Designing a minibinder against a HEAT repeat domain-containing protein

Our target was a HEAT repeat domain-containing protein from an Armatimonadota bacterium, or possibly one domain of it. The site was a group of strands and their neighboring loops, where hydrophobic side chains lay among charged ones.

The target sequence: MSRQYIEGSGLSLERLTEGVPEDGRYYLLQDSKVVGVFDSQEEAQAAYHQLCLSYWNKMLVSEDPHARVKAARGLLRRNRTHRVALETLAAHGDPKERSYAAESLKRLDRQPPAAG

The starting binder, 77 residues long: MPERDILSHVALLRILIKRENGGISKEEIDVLNRFRRLLFANASEAEVEELVKGLSEKVRDMIINAYQFLKERAARQ

A model of the two together, with the target as the first chain:
Amino acid sequence: MSRQYIEGSGLSLERLTEGVPEDGRYYLLQDSKVVGVFDSQEEAQAAYHQLCLSYWNKMLVSEDPHARVKAARGLLRRNRTHRVALETLAAHGDPKERSYAAESLKRLDRQPPAAG
Amino acid sequence: MPERDILSHVALLRILIKRENGGISKEEIDVLNRFRRLLFANASEAEVEELVKGLSEKVRDMIINAYQFLKERAARQ
């Protein structure tokens, strides 16, 4: 059985292949509840990513800076110009992340407003 | 309710209970076998609630939610 998950989130995507005759389907879980079943890996991944985005947006405002950093990493994988996520990495990321985020924020600040 | 859906969800519940509790009791295994039979018999939610009454709240919730998911899925077919 293959499994993708975010530790502590209650979210996982699992493919059920062993111990079950001829299933091979993808099960989306939230807090130990099945919330989706998919034949297609593409559909399963899309649904899983939407739940992950919701979780990460919630964790981006956590009081724990480590939780905020994990959320920022997840959000930036989908949206490289997410300003709050970049600010979080600039403040609390590892040295490479801090440098990357600082440069990315400088690029965002130089972008001109759209012409009207 | 398709037989494949019943068998797969019961198997998944066994995995989830083991993961949650660090193991699965003989009582829990027996309840899952009876749950499978109730699903094949198209039993009501009340019958499932009676079956799981002696289990922990967390395991009861897992089984009730699996029942509800399967009934909702079947209704949308």

All structures and binding changes here were computed from modelled interfaces, not measured.

The binder began with two helices at the site. On helix 1, D5 and R19 formed salt bridges with target R25 and E14, S8 hydrogen-bonded to target D23, and L12 and L16 rested on target Y27 and L29. On helix 4, F69 lay across target V34 through V37. Each variant was built on, and compared with, the best design so far, which we will call the working design. Substitutions always refer to the binder.

1. The I15R, F69L variant was predicted to bind less avidly than the starting design. On helix 1, R15 traded packing against target M1 for a salt bridge with E14. On helix 4, L69 reached only target V34, where phenylalanine had covered four residues. That lost coverage plausibly outweighed both the new charge pair and binder R73's new contact with target V37.

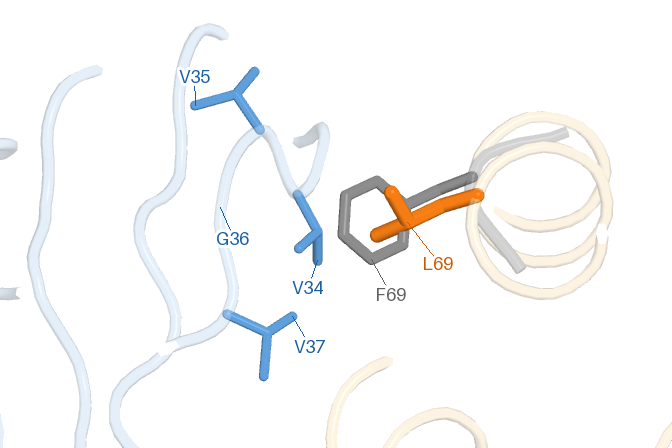
F69L beside target V34 through V37, with the old side chain gray, the new one orange and target residues blue. Throughout, dashed lines are the polar contacts of just the one model drawn; a bond that most other predictions lack is treated as absent in the text.

2. Consider R4N, L12N and F69M, which greatly worsened predicted binding. The original side chains had rested on target R25, Y27 and the V34 to V37 strand, respectively. The variant could not be placed reliably, so its contacts were unknown, but a polar asparagine probably made a poor replacement for leucine against a tyrosine ring.

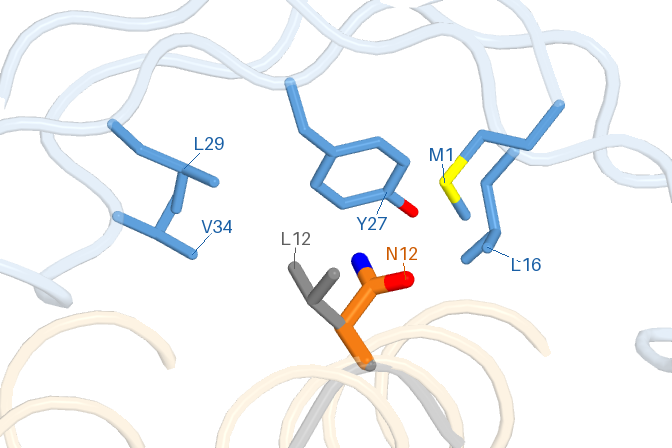
L12N laid onto the earlier design's pose, near target Y27, L29 and V34.

3. With R4K, L16V and N65Y, the binder's modelled hold was essentially unchanged. K4 stayed against target R25 and added a hydrogen bond to the D23 backbone. The shorter V16 touched target S32 instead of L29, Y65 kept the contact with target K33, and binder E20 gained a hydrogen bond to target S32. Gains and losses may have cancelled, and the substitutions were not kept.

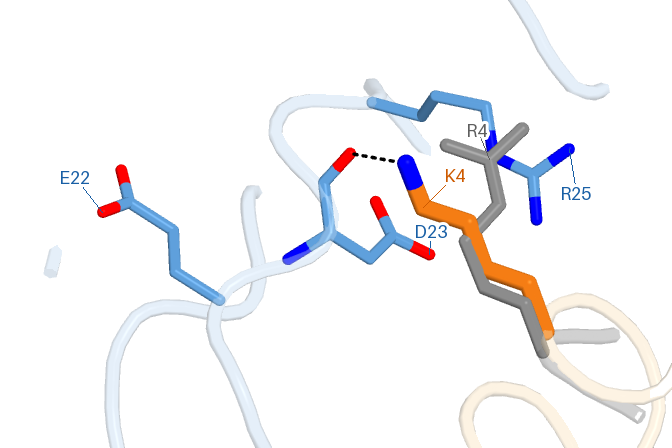
R4K beside target E22, D23 and R25.

4. The S8E, L12W, R19Y variant was expected to bind far less avidly, and no dependable arrangement emerged. The old contacts suggested possible reasons: glutamate brought a negative charge toward target D23, tryptophan may have crowded target Y27, and tyrosine could not replace arginine's salt bridge with target E14.

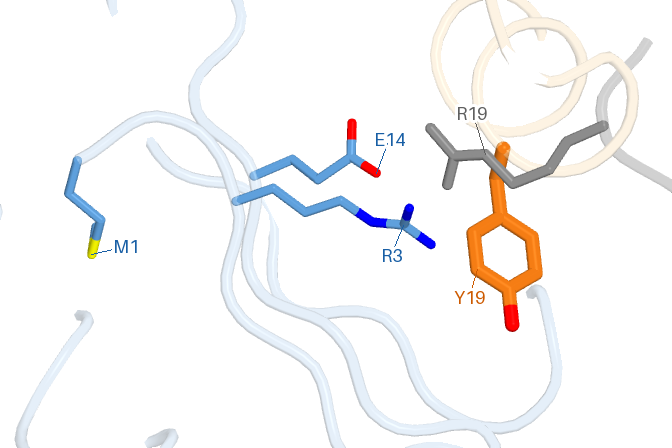
R19Y beside target M1, R3 and E14.

5. Take I15R, L16I and F69L, which worsened computed binding. This was variant 1 plus an isoleucine that kept target L29 and also reached S32. Again R15 paired with target E14, and again L69 touched only target V34. The extra contact evidently did not rescue that combination.

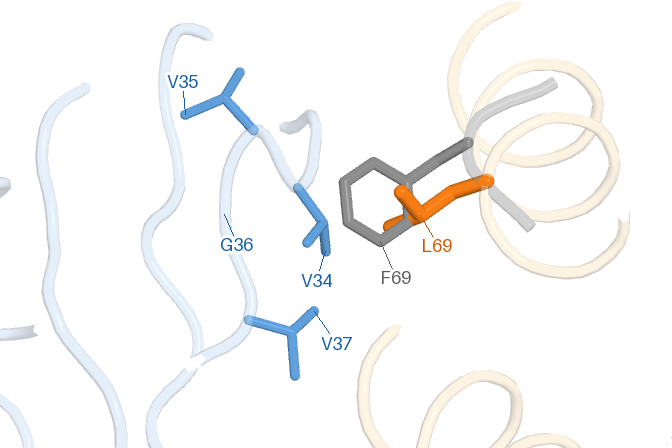
F69L against target V34, V35, G36 and V37.

6. With D5G and S8K, the predicted hold loosened. K8 replaced serine's hydrogen bond to target D23 with a salt bridge, touched V20 and Y27, and bonded to the P21 backbone. Glycine, however, gave up the salt bridge to target R25. That loss, perhaps with glycine's tendency to destabilize helices, may have cost more than lysine supplied.

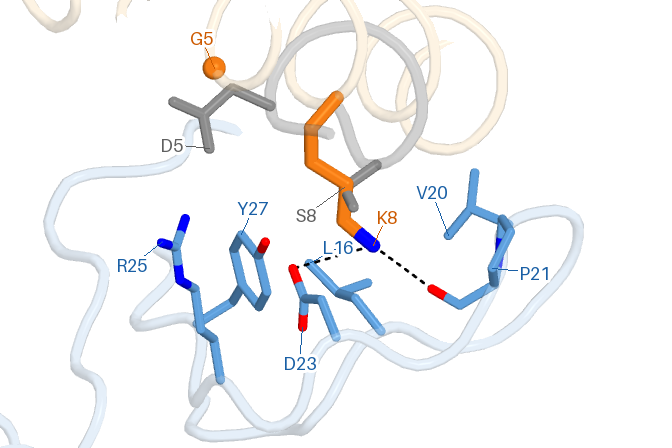
S8K and D5G near target V20, P21, D23, R25 and Y27.

7. The L7R, N65H, R73Y variant was predicted to bind more avidly. L7 had lacked a steady partner, whereas R7 formed a salt bridge with target E22. H65 stayed against target K33 and added a hydrogen bond to the V34 backbone. Y73 replaced a positive charge near target R25 with a hydrogen bond to it, and touched V37. Any of these could have helped, and all three entered the working design.

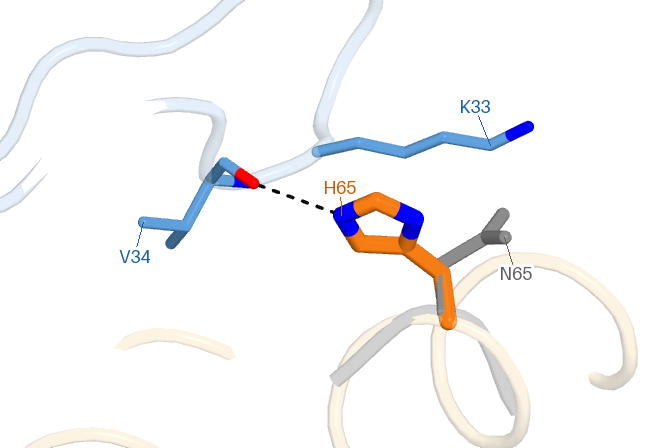
N65H beside target K33 and V34.

8. Consider R4W and S8F, which sharply worsened modelled binding. W4 kept contact with target R25 but not D23, and F8 lay against target P21 and D23 without serine's hydrogen bond. Binder R7 also lost its salt bridge to target E22. The two large rings may have shifted helix 1, exchanging polar pairings with this acidic loop for less useful packing.

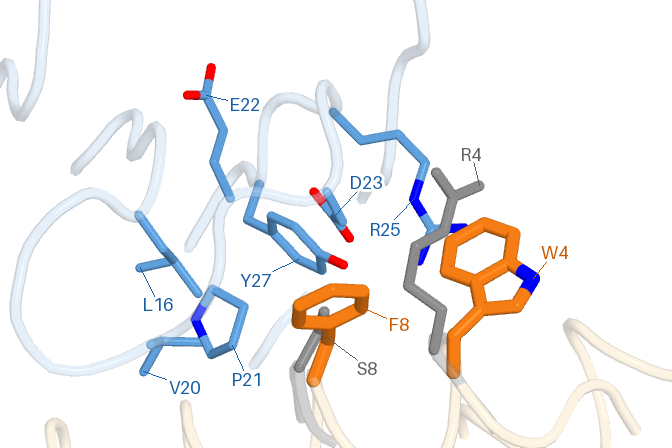
S8F and R4W near target P21, E22, D23 and R25.

9. With R19Q and F69L, the computed hold loosened greatly. Neutral Q19 lost the salt bridge to target E14 and only grazed that residue and R3. L69 again reached just target V34, and binder Y73 lost its bond to target R25. Weakening both helices at once probably accounted for the large drop.

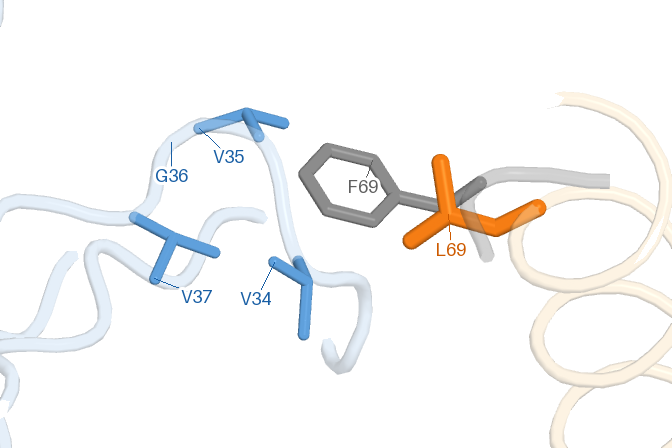
F69L alongside the target strand from V34 to V37.

10. The H9D, L16E variant was expected to bind far less avidly than the working design. On helix 1, H9 had rested on target Y27 and V34, and binder L16 on target L29 and S32. The variant had no trustworthy placement, but burying two carboxylates against this largely nonpolar surface would likely have been costly.

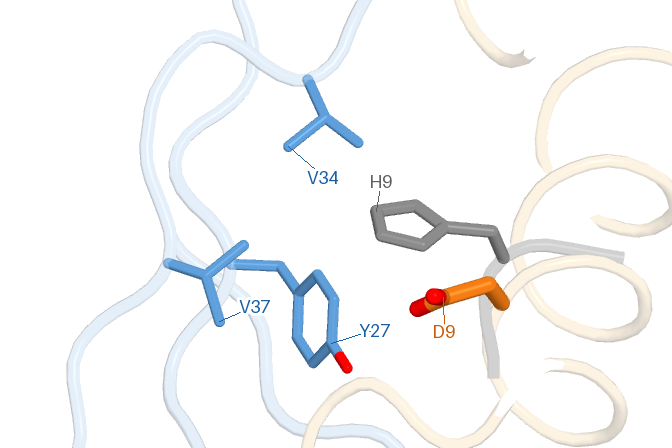
H9D laid onto the earlier design's pose, near target Y27, V34 and V37.

11. Take D5W, K58R and H65K, which greatly worsened predicted binding. The modelled complex was too uncertain to show new contacts. Tryptophan removed the charge that had paired with target R25, and lysine put a positive charge where histidine had met target K33 and V34. K58, on helix 4, had only brushed target D31, making it a less likely cause.

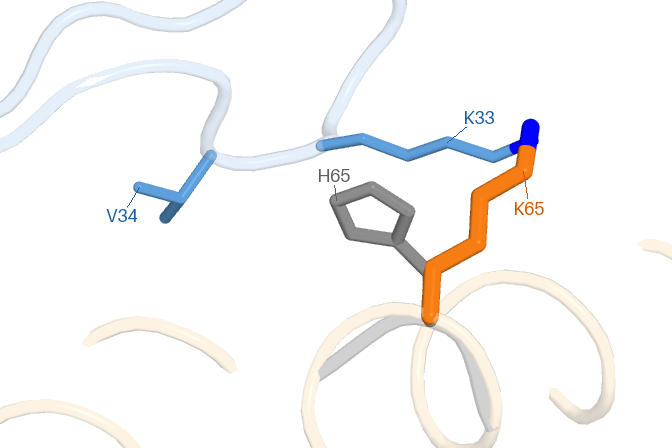
H65K laid onto the earlier design's pose, near target K33 and V34.

12. With R7E and F69W, the modelled hold stayed about the same, and neither was kept. W69 covered the same four target residues as phenylalanine, consistent with this strand suiting a broad aromatic face. E7 lost the salt bridge to target E22 and scarcely reached P21. Either that bridge mattered little or tryptophan made up for it.

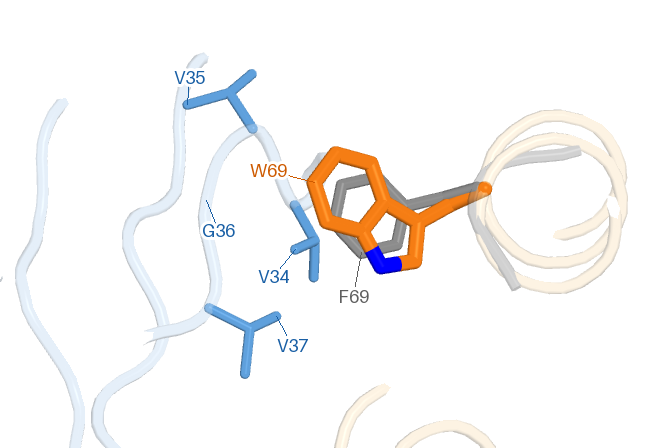
F69W against target V34, V35, G36 and V37.

13. The A11Y, Y73M variant was predicted to bind more avidly. On helix 1, alanine had hardly reached target V20, whereas tyrosine spread across target L16, E18, G19 and V20. M73 gave up the hydrogen bond to target R25 and only skimmed V37. The new packing at position 11 therefore seemed the likelier source of the gain, and both substitutions joined the working design.

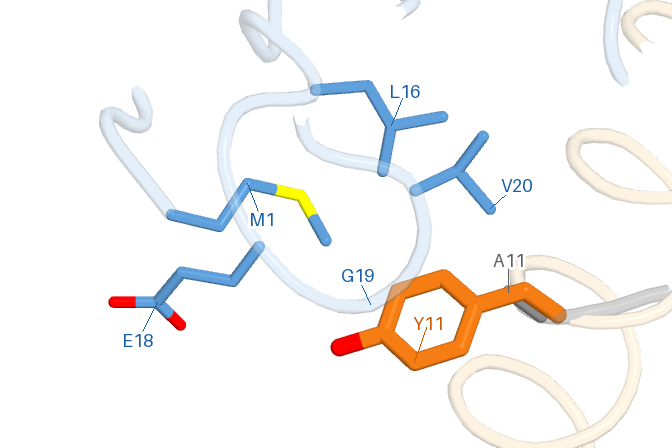
A11Y near target L16, E18, G19 and V20.

14. Consider D5E, S8A and D61R, which worsened computed binding. E5 preserved the salt bridge with target R25, but A8 lacked the hydroxyl that had bonded to target D23. On helix 4, reversing the charge at 61 removed a salt bridge with target K33 and left no steady contact. Either lost pairing could have explained the decline.

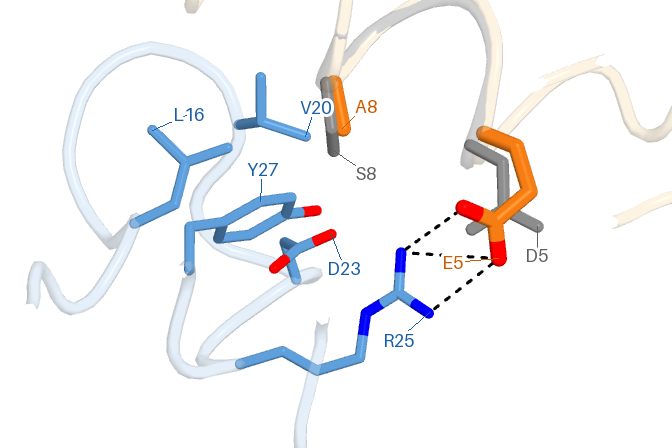
S8A and D5E near target V20, D23, R25 and Y27.

15. With R4K, D5F and L16V, the predicted hold loosened greatly. K4 bonded to the backbone of target E22, but F5 merely leaned on target R25, without aspartate's salt bridge. V16 lost target L29, and binder H65 lost its bond to target V34. R4K and L16V had been tolerated in variant 3, which pointed to D5F, although the surrounding sequence differed.

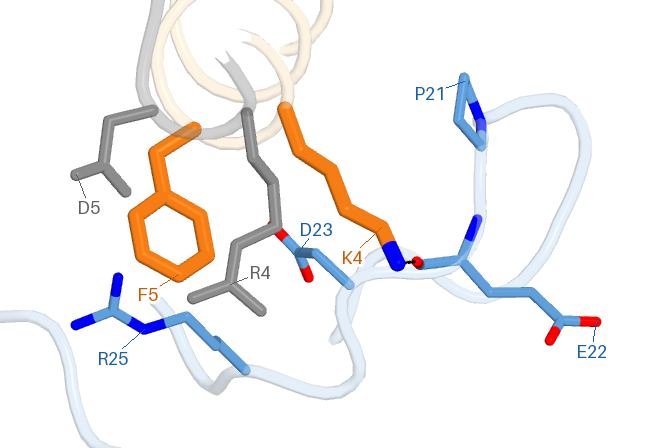
R4K and D5F near target E22, D23 and R25.

16. The S8G, R34K, H65N variant was expected to bind far less avidly. G8 lost the hydrogen bond to target D23, and N65 kept target K33 but lost the bond to the V34 backbone. Binder position 34, on helix 2, had no steady contact before or after. Binder E20 also lost its bond to target S32, so several polar losses may have added up.

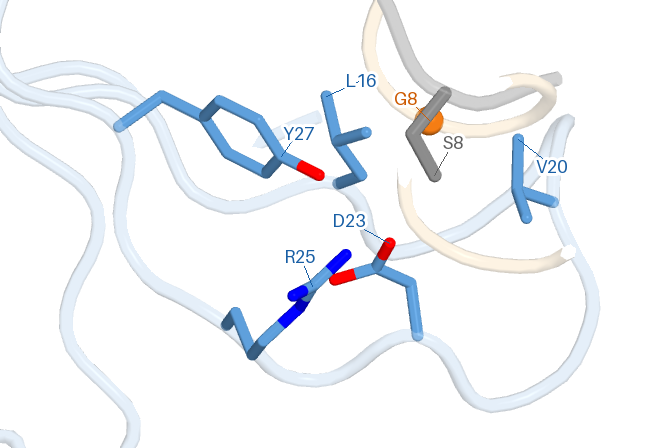
S8G near target L16, V20, D23, R25 and Y27.

The best design overall was variant 13, which carried L7R, A11Y, N65H and R73M relative to the start. It was predicted to bind far better than the starting design, through a confidently modelled interface.

Its sequence: MPERDIRSHVYLLRILIKRENGGISKEEIDVLNRFRRLLFANASEAEVEELVKGLSEKVRDMIIHAYQFLKEMAARQ

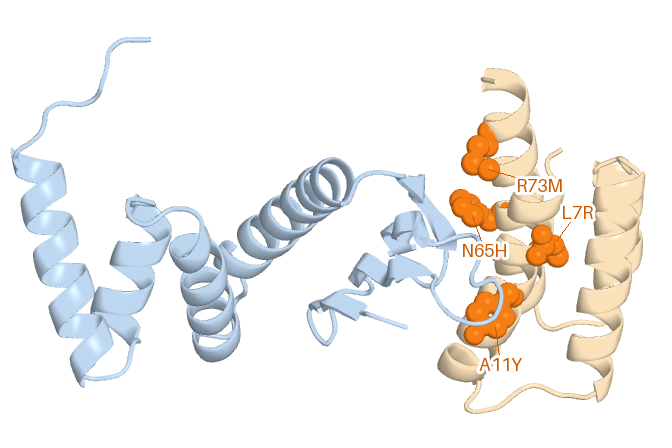
The final complex, with the target pale blue, the binder pale orange and side chains that differ from the start as orange spheres.

So what did this target want? Because substitutions always came in groups, each preference remained an inference. On helix 1, the predictions favored an acid at 5 for target R25, a small hydrogen-bonding serine at 8 for target D23, and arginine at 19 for target E14. Between those anchors they favored packing: tyrosine at 11 over target L16 and the E18 to V20 loop, histidine at 9 and leucine at 12 on target Y27, and leucine at 16 on target L29.

On helix 4, they favored phenylalanine or tryptophan at 69 across target V34 to V37, histidine at 65 for the target V34 backbone, and an acid at 61 for target K33. Binder positions 7 and 73 appeared more forgiving. The predictions argued against leucine or methionine at 69, acids at 9 and 16, replacing the serine at 8, and giving up the salt bridges at 5 and 19, even for a larger side chain.